Student: One aspartate stands out on this target, a PAAR motif-containing protein from Cyanophyceae: it puts a negative charge on a helical face rich in alanine and valine.

The target sequence is MAGKPAARVGDITAHGSPLSIGPGSMNVMIGKKPAWRGISAAQAALLAQTFAKGMEDIGKAQVKMAAASGTPAAPAAATNLADTVVEAVGNMANLMASFAADIHSCPIVKVTVPDGVGVVIDGSQTVLINGLAACRMGDTVQETTSVNKIAVGEFTVMIGG

The starting minibinder is DRERRRKLLRMLRIMRRWLDGRGIRNPAARRQYRLARRALRADDDDDAYRAARGFVLAVMASQ

Predicted structure:
């Protein structure tokens, strides 16, 4: 069977929070919920570069913090890590906002940092909604400091791609 | 500049969503969120940034 179930505002993600706030499509409803829309492949590549830089910076700051543990340098190392997280999260969130796709706001916290916000990076390459990639169950939600996935979709509407 | 302010406004929304998901179990983080919100309303981006840093520190300390 070709295609995957269409994703809408409110559909649950693997991290447990529903796709929100969106806003979703203003004029394409699937099962009475606004269709969720993702970014292009070119935009996904740019986002991947920003994510990789942010995770590298956080990793380096974490190593410095571990090395400073139990020494007088520990408070400065913790502040440096916090600054690095703020910058990485801010850069990702700001870039995501520039893409005009729907933005997921994820309240779930992984081990050390909030997941933050996310956009779908691998939606349909052939089905567009308002010029943006139509999203489906199983598509990847790239978040500011983690990766999530759309867990559920509307089975009566299958989207290829 | 406008880019920095946009980043801070988006950070504020992330902090709010984190607090909604965690309830009231981190009063230090909630205080920093309120300080960031007040600073942005007063156009004090430096204070807002410091509050965002303080928020992350409070989250780290609760782990």
């Amino acid at each position: 069977m070709a295609g995957k179930p269409a994703a809408r505002v409110g559909d649950i993600t693997a991290h447990g929070s529903p796709l929100s706030i969106g806003p979703g499509s203003m004029n394409v409803m699937i099962g009475k919920k606004p269709a969720w829309r993702g970014i292009s492949a070119a935009q996904a590549a740019l986002l991947a570069q920003t994510f990789a830089k942010g995770m590298e910076d956080i990793g380096k700051a974490q190593v410095k913090m571990a090395a400073a543990s139990g020494t007088p340098a520990a408070p400065a190392a913790a502040t440096n890590l916090a600054d690095t997280v703020v910058e990485a999260v801010g850069n990702m969130a700001n870039l995501m906002a520039s893409f005009a796709a729907d933005i997921h706001s994820c309240p779930i916290v992984k081990v050390t940092v909030p997941d933050g916000v996310g956009v779908v990076i691998d939606g349909s390459q052939t089905v567009l909604i308002n010029g943006l990639a139509a999203c489906r169950m199983g598509d990847t939600v790239q978040e500011t400091t983690s990766v999530n996935k759309i867990a559920v979709g509307e089975f009566t509407v299958m989207i290829g791609g | 500049d406008r880019e920095r302010r946009r980043k801070l406004l988006r950070m504020l929304r992330i902090m709010r969503r984190w607090l909604d998901g965690r309830g009231i179990r981190n009063p230090a983080a909630r205080r920093q969120y309120r300080l960031a919100r007040r600073a942005l309303r007063a156009d004090d981006d430096d204070d807002a940034y410091r509050a965002a840093r303080g928020f992350v520190l409070a989250v780290m300390a609760s782990q």

How do they meet?

Tutor: That is the target's Asp83, met by Tyr49 and Arg53 on the binder's third helix. The binder's first helix runs from the target's Asn94 to a loop spanning Ser105 to Val117. All structures here are computed, and every change in binding comes from a prediction model's rating of the interface, not from measurement.

Student: Each round makes replacements in the best binder so far, the incumbent. What about Lys7 to Gln with Leu40 to Arg?

Tutor: The pair is predicted to be strongly deleterious. Lys7, on the first helix, lies against the target's Gly90, Asn91 and Asn94 and hydrogen bonds to Asn91, while Leu40, on the second, has no consistent partner. Glutamine is shorter and uncharged, but the variant cannot be placed reliably, so the cause is unclear.

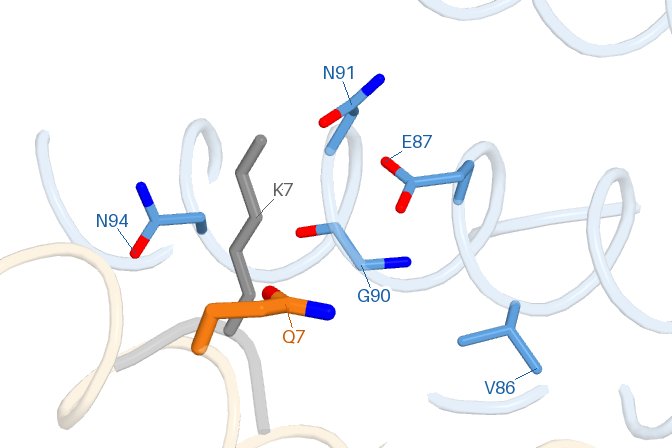
Lys7 to Gln overlaid on the incumbent's pose, with the old side chain gray, the new one orange, and target residues including Gly90, Asn91 and Asn94 blue. These views use one predicted model apiece and draw its polar contacts as dashes; the discussion ignores those that don't recur across predictions.

Student: And Ile14 to Thr with Val56 to Glu?

Tutor: A large predicted loss, with no dependable pose. Ile14 touches the target's Val117, and Val56 rests on its Ala82 and Val85. Both replacements bring polar groups to greasy surfaces, where they would probably shed water without finding a partner.

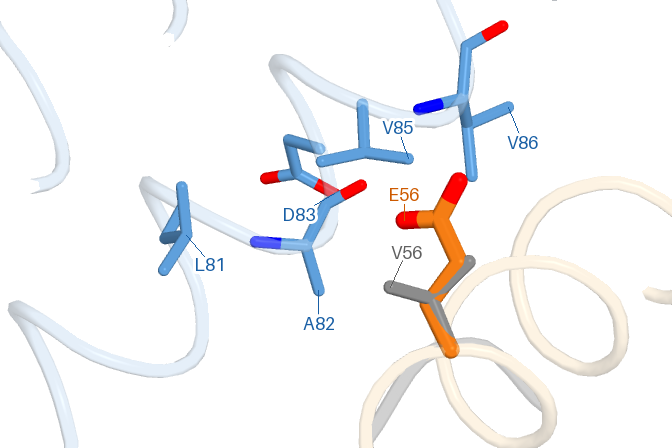
Val56 to Glu overlaid on the incumbent's pose, near target Ala82 and Val85.

Student: How does Glu3 to Gln with Arg53 to Leu fare?

Tutor: It ranks far worse, and its placement is uncertain. Glu3 hydrogen bonds to the target's Asn94, as glutamine in principle could. Arg53 lies along the target's Thr79 and forms a salt bridge with Asp83, which leucine cannot do, making it the likelier culprit.

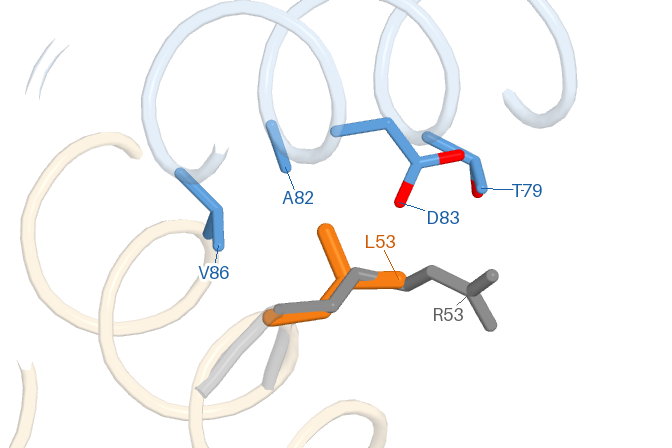
Arg53 to Leu overlaid on the incumbent's pose, near target Thr79 and Asp83.

Student: What of Ile14 to Ser with Tyr49 to Asn?

Tutor: The predicted effect is strongly negative, and no trustworthy arrangement emerges. Tyr49 hydrogen bonds to the target's Asp83 while covering Val86, and asparagine is probably too short for both jobs. Serine also offers the target's Val117 much less nonpolar surface than isoleucine.

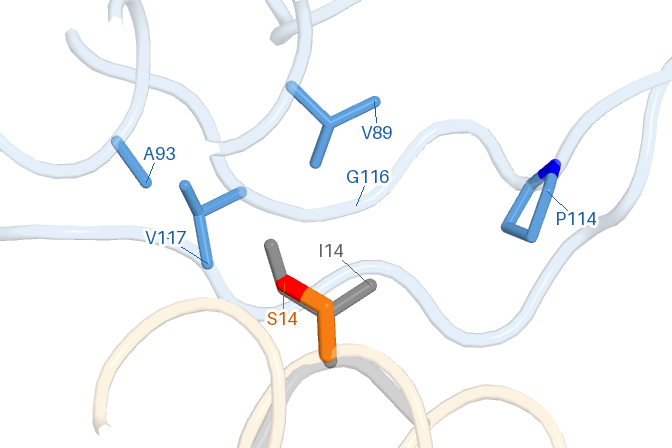
Ile14 to Ser overlaid on the incumbent's pose, near target Val89 and Val117.

Student: Suppose we take Arg17 to Asn and Met60 to Phe.

Tutor: That comes out far behind in the prediction. Arg17 hydrogen bonds to the target's Ser20 and to Ser105, including its backbone; asparagine keeps only a bond to Ser105. Met60 nestles among the target's Met65, Ala78 and Leu81, whereas phenylalanine meets Leu81, Ala82 and Thr112. The rigid ring may fit poorly where a flexible chain settles in.

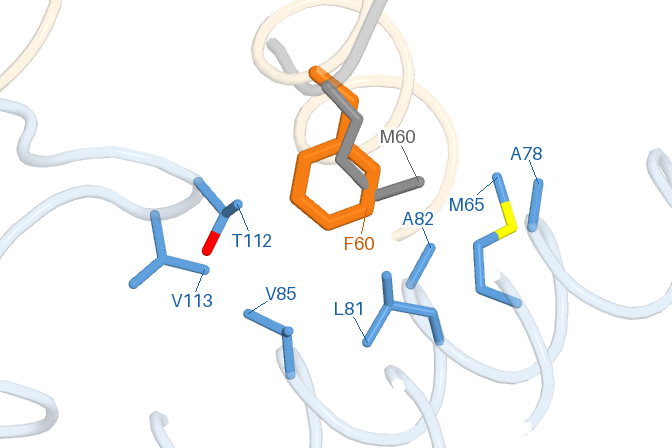
Met60 to Phe among target Met65, Ala78, Leu81, Ala82 and Thr112.

Student: Ile14 to Val with Arg53 to Asn?

Tutor: A heavy predicted loss, leaving the binder's position unresolved. Valine only trims the side chain facing the target's Val117. Asparagine removes both the charge and the reach that Arg53 brings to Asp83, which seems the more serious change.

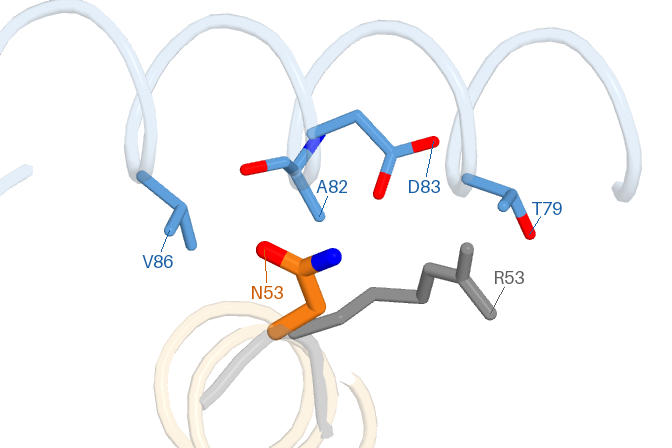
Arg53 to Asn overlaid on the incumbent's pose, near target Thr79 and Asp83.

Student: What happens with Val56 to Phe and Met60 to Arg?

Tutor: The variant ranks much worse and has no reliable pose. Phenylalanine may crowd the target's Ala82 and Val85, where valine fits, and arginine would carry a charge into the nonpolar patch around Met65 and Leu81.

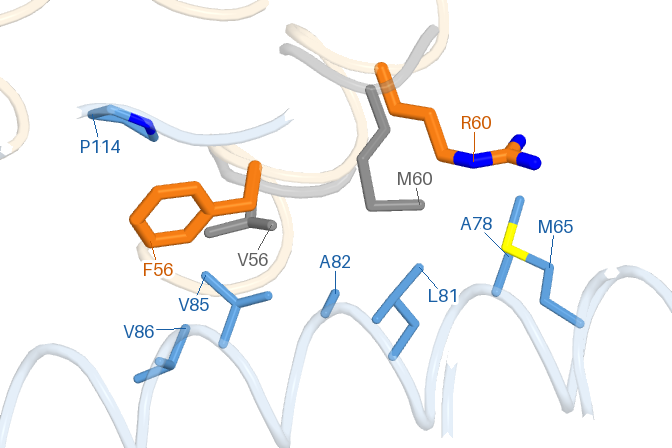
Val56 to Phe and Met60 to Arg overlaid on the incumbent's pose, near target Met65, Leu81, Ala82 and Val85.

Student: And Ile14 to Val with Arg17 to Ile?

Tutor: This is predicted to be beneficial, and both replacements enter the incumbent. Val14 touches the target's Val89 instead of Val117. Ile17 gives up arginine's hydrogen bonds and lies against Ser105, Pro107 and Gly116, suggesting that this target loop suits a nonpolar partner. Elsewhere, Lys7 gains a salt bridge to the target's Glu87 but leaves Gly90, Arg10 loses its hydrogen bond to Asn94, and Arg53 sits less closely against Asp83 while keeping the salt bridge. Neither replacement can take sole credit.

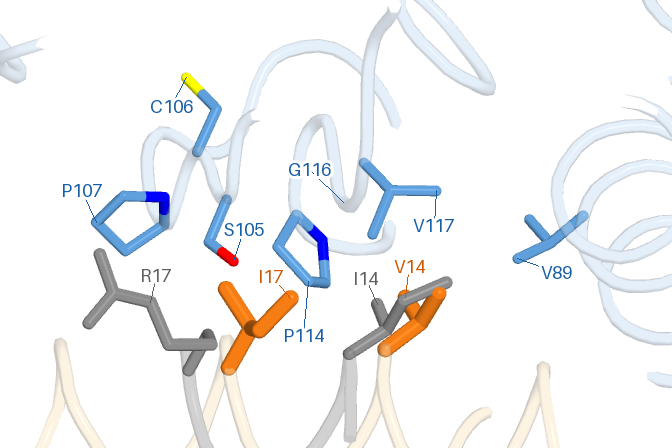
Ile14 to Val and Arg17 to Ile beside target Val89, Ser105, Pro107, Gly116 and Val117.

Student: What about Arg10 to Tyr with Arg13 to Asp?

Tutor: The predicted effect is negative. Both sit on the first helix. Tyr10 covers the target's Ala93, Asn94 and Ala97 as arginine does, and position 13 has no regular partner either way, so the contacts do not explain the loss.

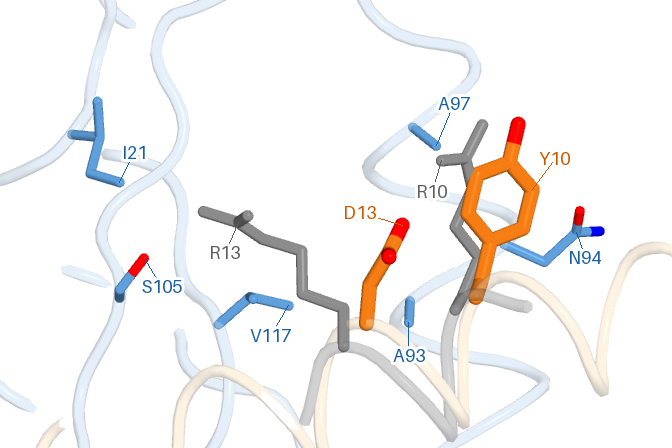
Arg10 to Tyr and Arg13 to Asp near target Ala93, Asn94 and Ala97.

Student: Lys7 to Gln with Met60 to Leu?

Tutor: It ranks worse. Gln7 keeps the target's Asn91 and Asn94 but cannot form the salt bridge to Glu87. Leu60 retains Leu81 and picks up Thr112, yet lets go of Met65, Ala78 and Ala82. The binder's Arg22 newly touches the target's Val109, apparently without making up the difference.

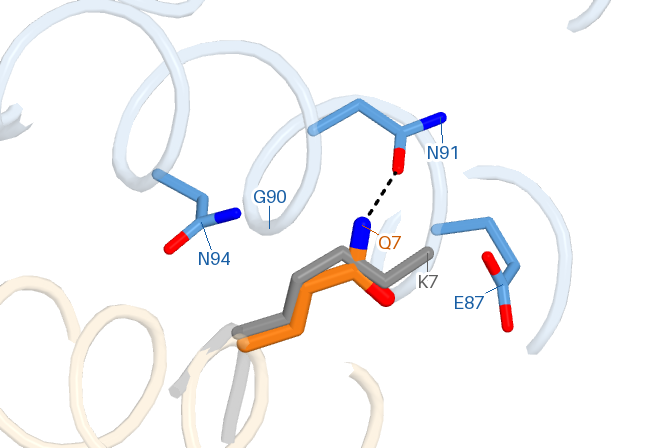
Lys7 to Gln beside target Glu87, Asn91 and Asn94.

Student: How about Arg6 to Glu with Arg53 to Gln?

Tutor: They are predicted to be severely deleterious, with the pose in doubt. Arg6 only grazes the target's Asn94, though reversing its charge could still matter. Glutamine at 53 could hydrogen bond, but it cannot answer the charge on the target's Asp83.

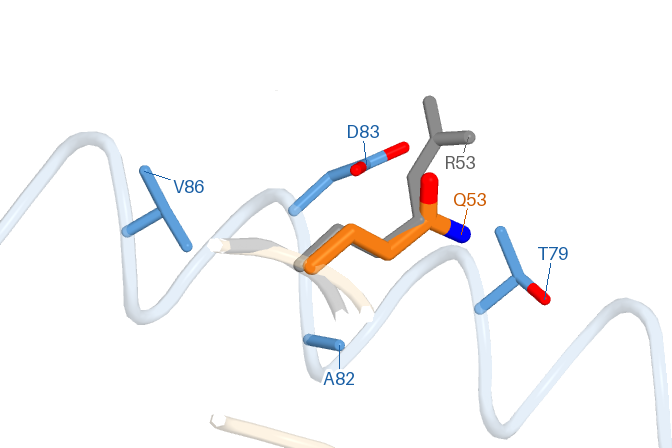
Arg53 to Gln overlaid on the incumbent's pose, near target Thr79 and Asp83.

Student: And Arg10 to Asn with Met11 to Arg?

Tutor: A large predicted loss. Asn10 gains a hydrogen bond to the target's Asn94 but no longer reaches Ala97. Met11 rests on the target's Val86 and Val89; Arg11 leaves Val89, lies along Val86 and Gly90, and bonds to the Val86 backbone and to Glu87. Lys7 and Arg22 pick up the target's Gly90 and Val109 respectively, but Tyr49 loses Asp83. The new polar bonds seem a poor trade for what is lost.

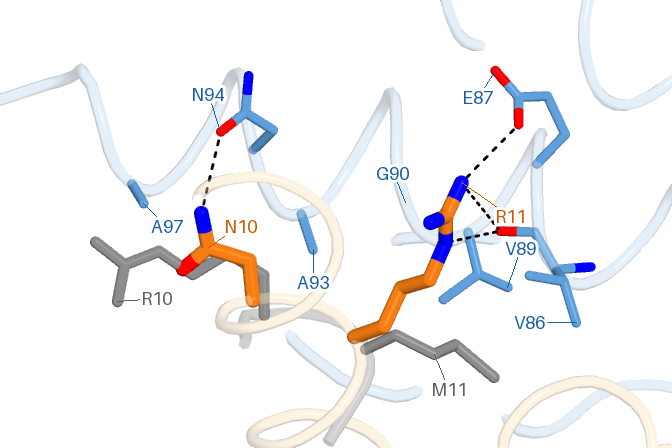
Arg10 to Asn and Met11 to Arg beside target Val86, Glu87, Val89, Asn94 and Ala97.

Student: What does Arg53 to Ile with Val56 to Asp do?

Tutor: It comes out well behind in the prediction, without a credible placement. Isoleucine cannot pair with the target's Asp83, and aspartate would put a like charge nearby, against nonpolar Ala82 and Val85. Either could be enough.

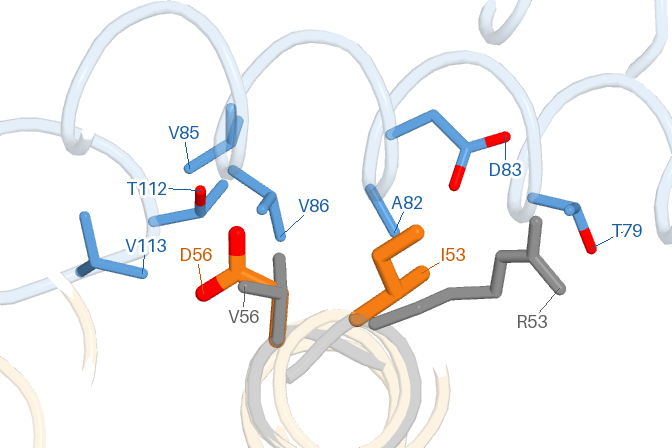
Arg53 to Ile and Val56 to Asp overlaid on the incumbent's pose, near target Ala82, Asp83 and Val85.

Student: Lys7 to Tyr with Leu57 to Ala?

Tutor: The predicted effect is sharply negative, and the pose is undetermined. Tyrosine swaps a flexible, charged chain for a ring beside the target's Glu87 and Asn91. On the third helix, Leu57 covers the target's Ala78 and Ala82, and alanine would probably leave a gap there.

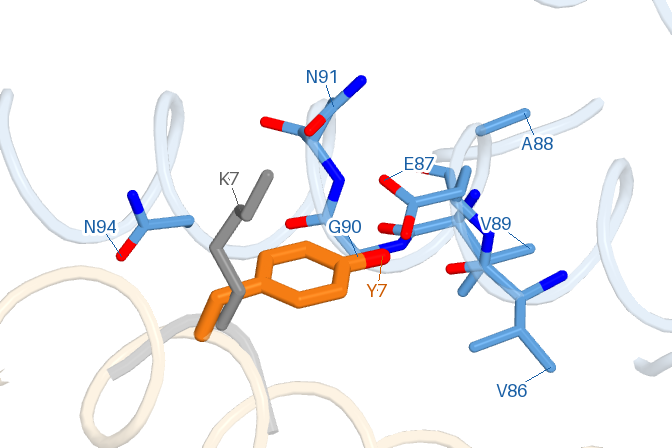
Lys7 to Tyr overlaid on the incumbent's pose, near target Glu87, Asn91 and Asn94.

Student: And Ala52 to Pro with Leu57 to Phe?

Tutor: This ranks far worse, with no arrangement to rely on. Ala52 touches the target's Val86 from within the third helix, which proline, lacking a backbone hydrogen to donate, is likely to distort. Phenylalanine may also be too bulky against the target's Ala78 and Ala82.

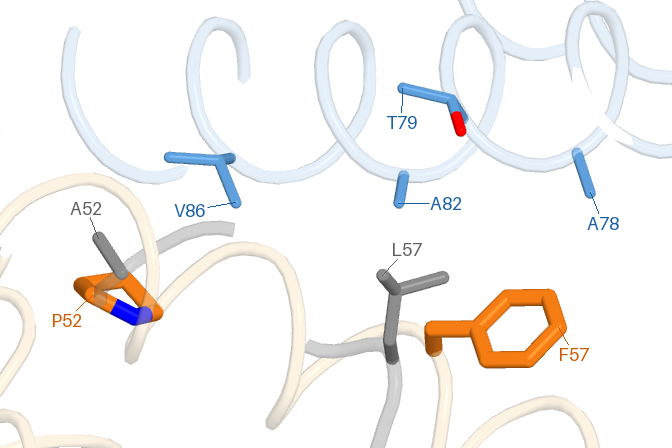
Ala52 to Pro and Leu57 to Phe near target Ala78, Ala82 and Val86.

Student: What about Trp18 to Tyr with Ala52 to Ser?

Tutor: A predicted gain, and the incumbent takes both. Tyr18 keeps tryptophan's contacts with the target's Val109 and Pro114 but drops Val113, while Ser52 stays against Val86. Ile17 gains the target's Cys106, Lys7 trades its Glu87 salt bridge for contact with Gly90, and Met11 leaves Val86. The smaller ring may let the helix settle against the loop, though the contacts give no clear explanation.

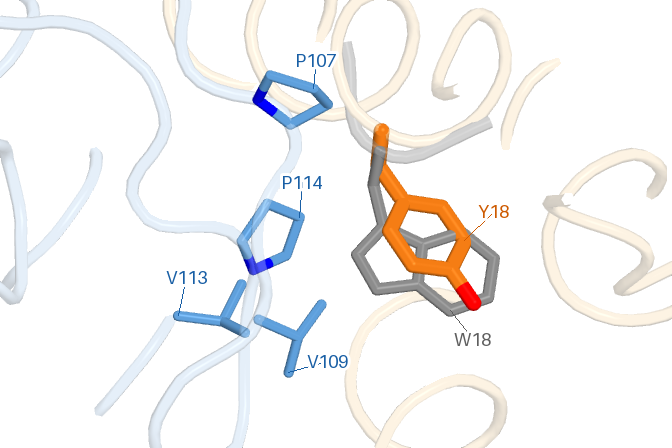
Trp18 to Tyr beside target Pro107, Val109, Val113 and Pro114.

Student: Phe55 to Leu with Val56 to Asn?

Tutor: The pair is predicted to be highly deleterious, and the binder cannot be placed with assurance. Phe55 only brushes the target's Pro114, though it could support the binder's fold. Asparagine sets a polar amide against the target's Ala82 and Val85, a plausible mismatch.

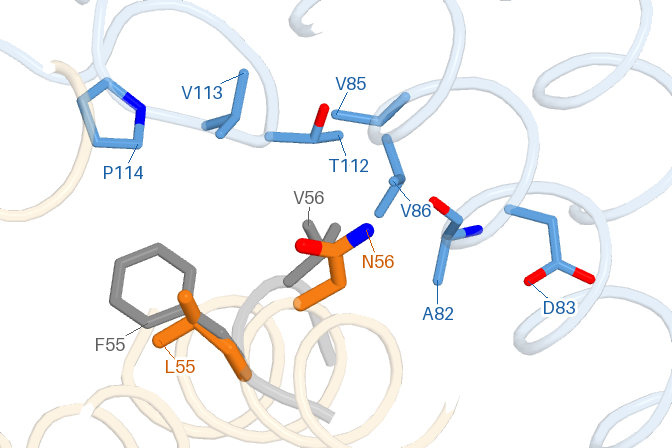
Phe55 to Leu and Val56 to Asn overlaid on the incumbent's pose, near target Ala82, Val85 and Pro114.

Student: Which design is best overall?

Tutor: The one carrying Ile14 to Val, Arg17 to Ile, Trp18 to Tyr and Ala52 to Ser. It ranks far better than the start, and its interface is predicted with confidence.

Its sequence is DRERRRKLLRMLRVMRIYLDGRGIRNPAARRQYRLARRALRADDDDDAYRASRGFVLAVMASQ

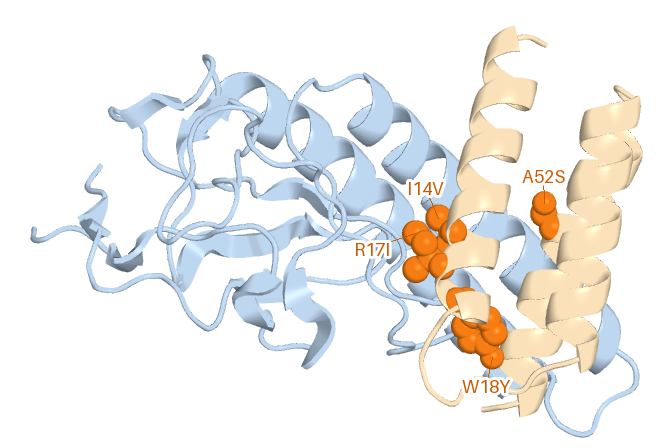
The final complex, with the target pale blue, the binder pale orange, and side chains that differ from the start as orange spheres.

Student: So what does this target want from a binder?

Tutor: Replacements come in pairs, so individual roles are inferred. On the third helix, the predictions favor Arg53 and Tyr49 meeting the target's Asp83, a small residue at 52 against Val86, compact Val56 on Ala82 and Val85, Leu57 over Ala78, and flexible Met60 reaching Met65 and Leu81.

On the first helix, they favor long Lys7 and Arg10 around the target's Asn91 and Asn94, although the Glu87 salt bridge appears dispensable. Nonpolar Met11 and Val14 suit the target's Val89, while Ile17 and aromatic Tyr18 suit its loop at Pro107, Val109 and Pro114.

They disfavor designs that lose the positive charge at 53, put polar side chains at 11, 14 or 56, add bulky rings at 56, 57 or 60, or place proline within the third helix.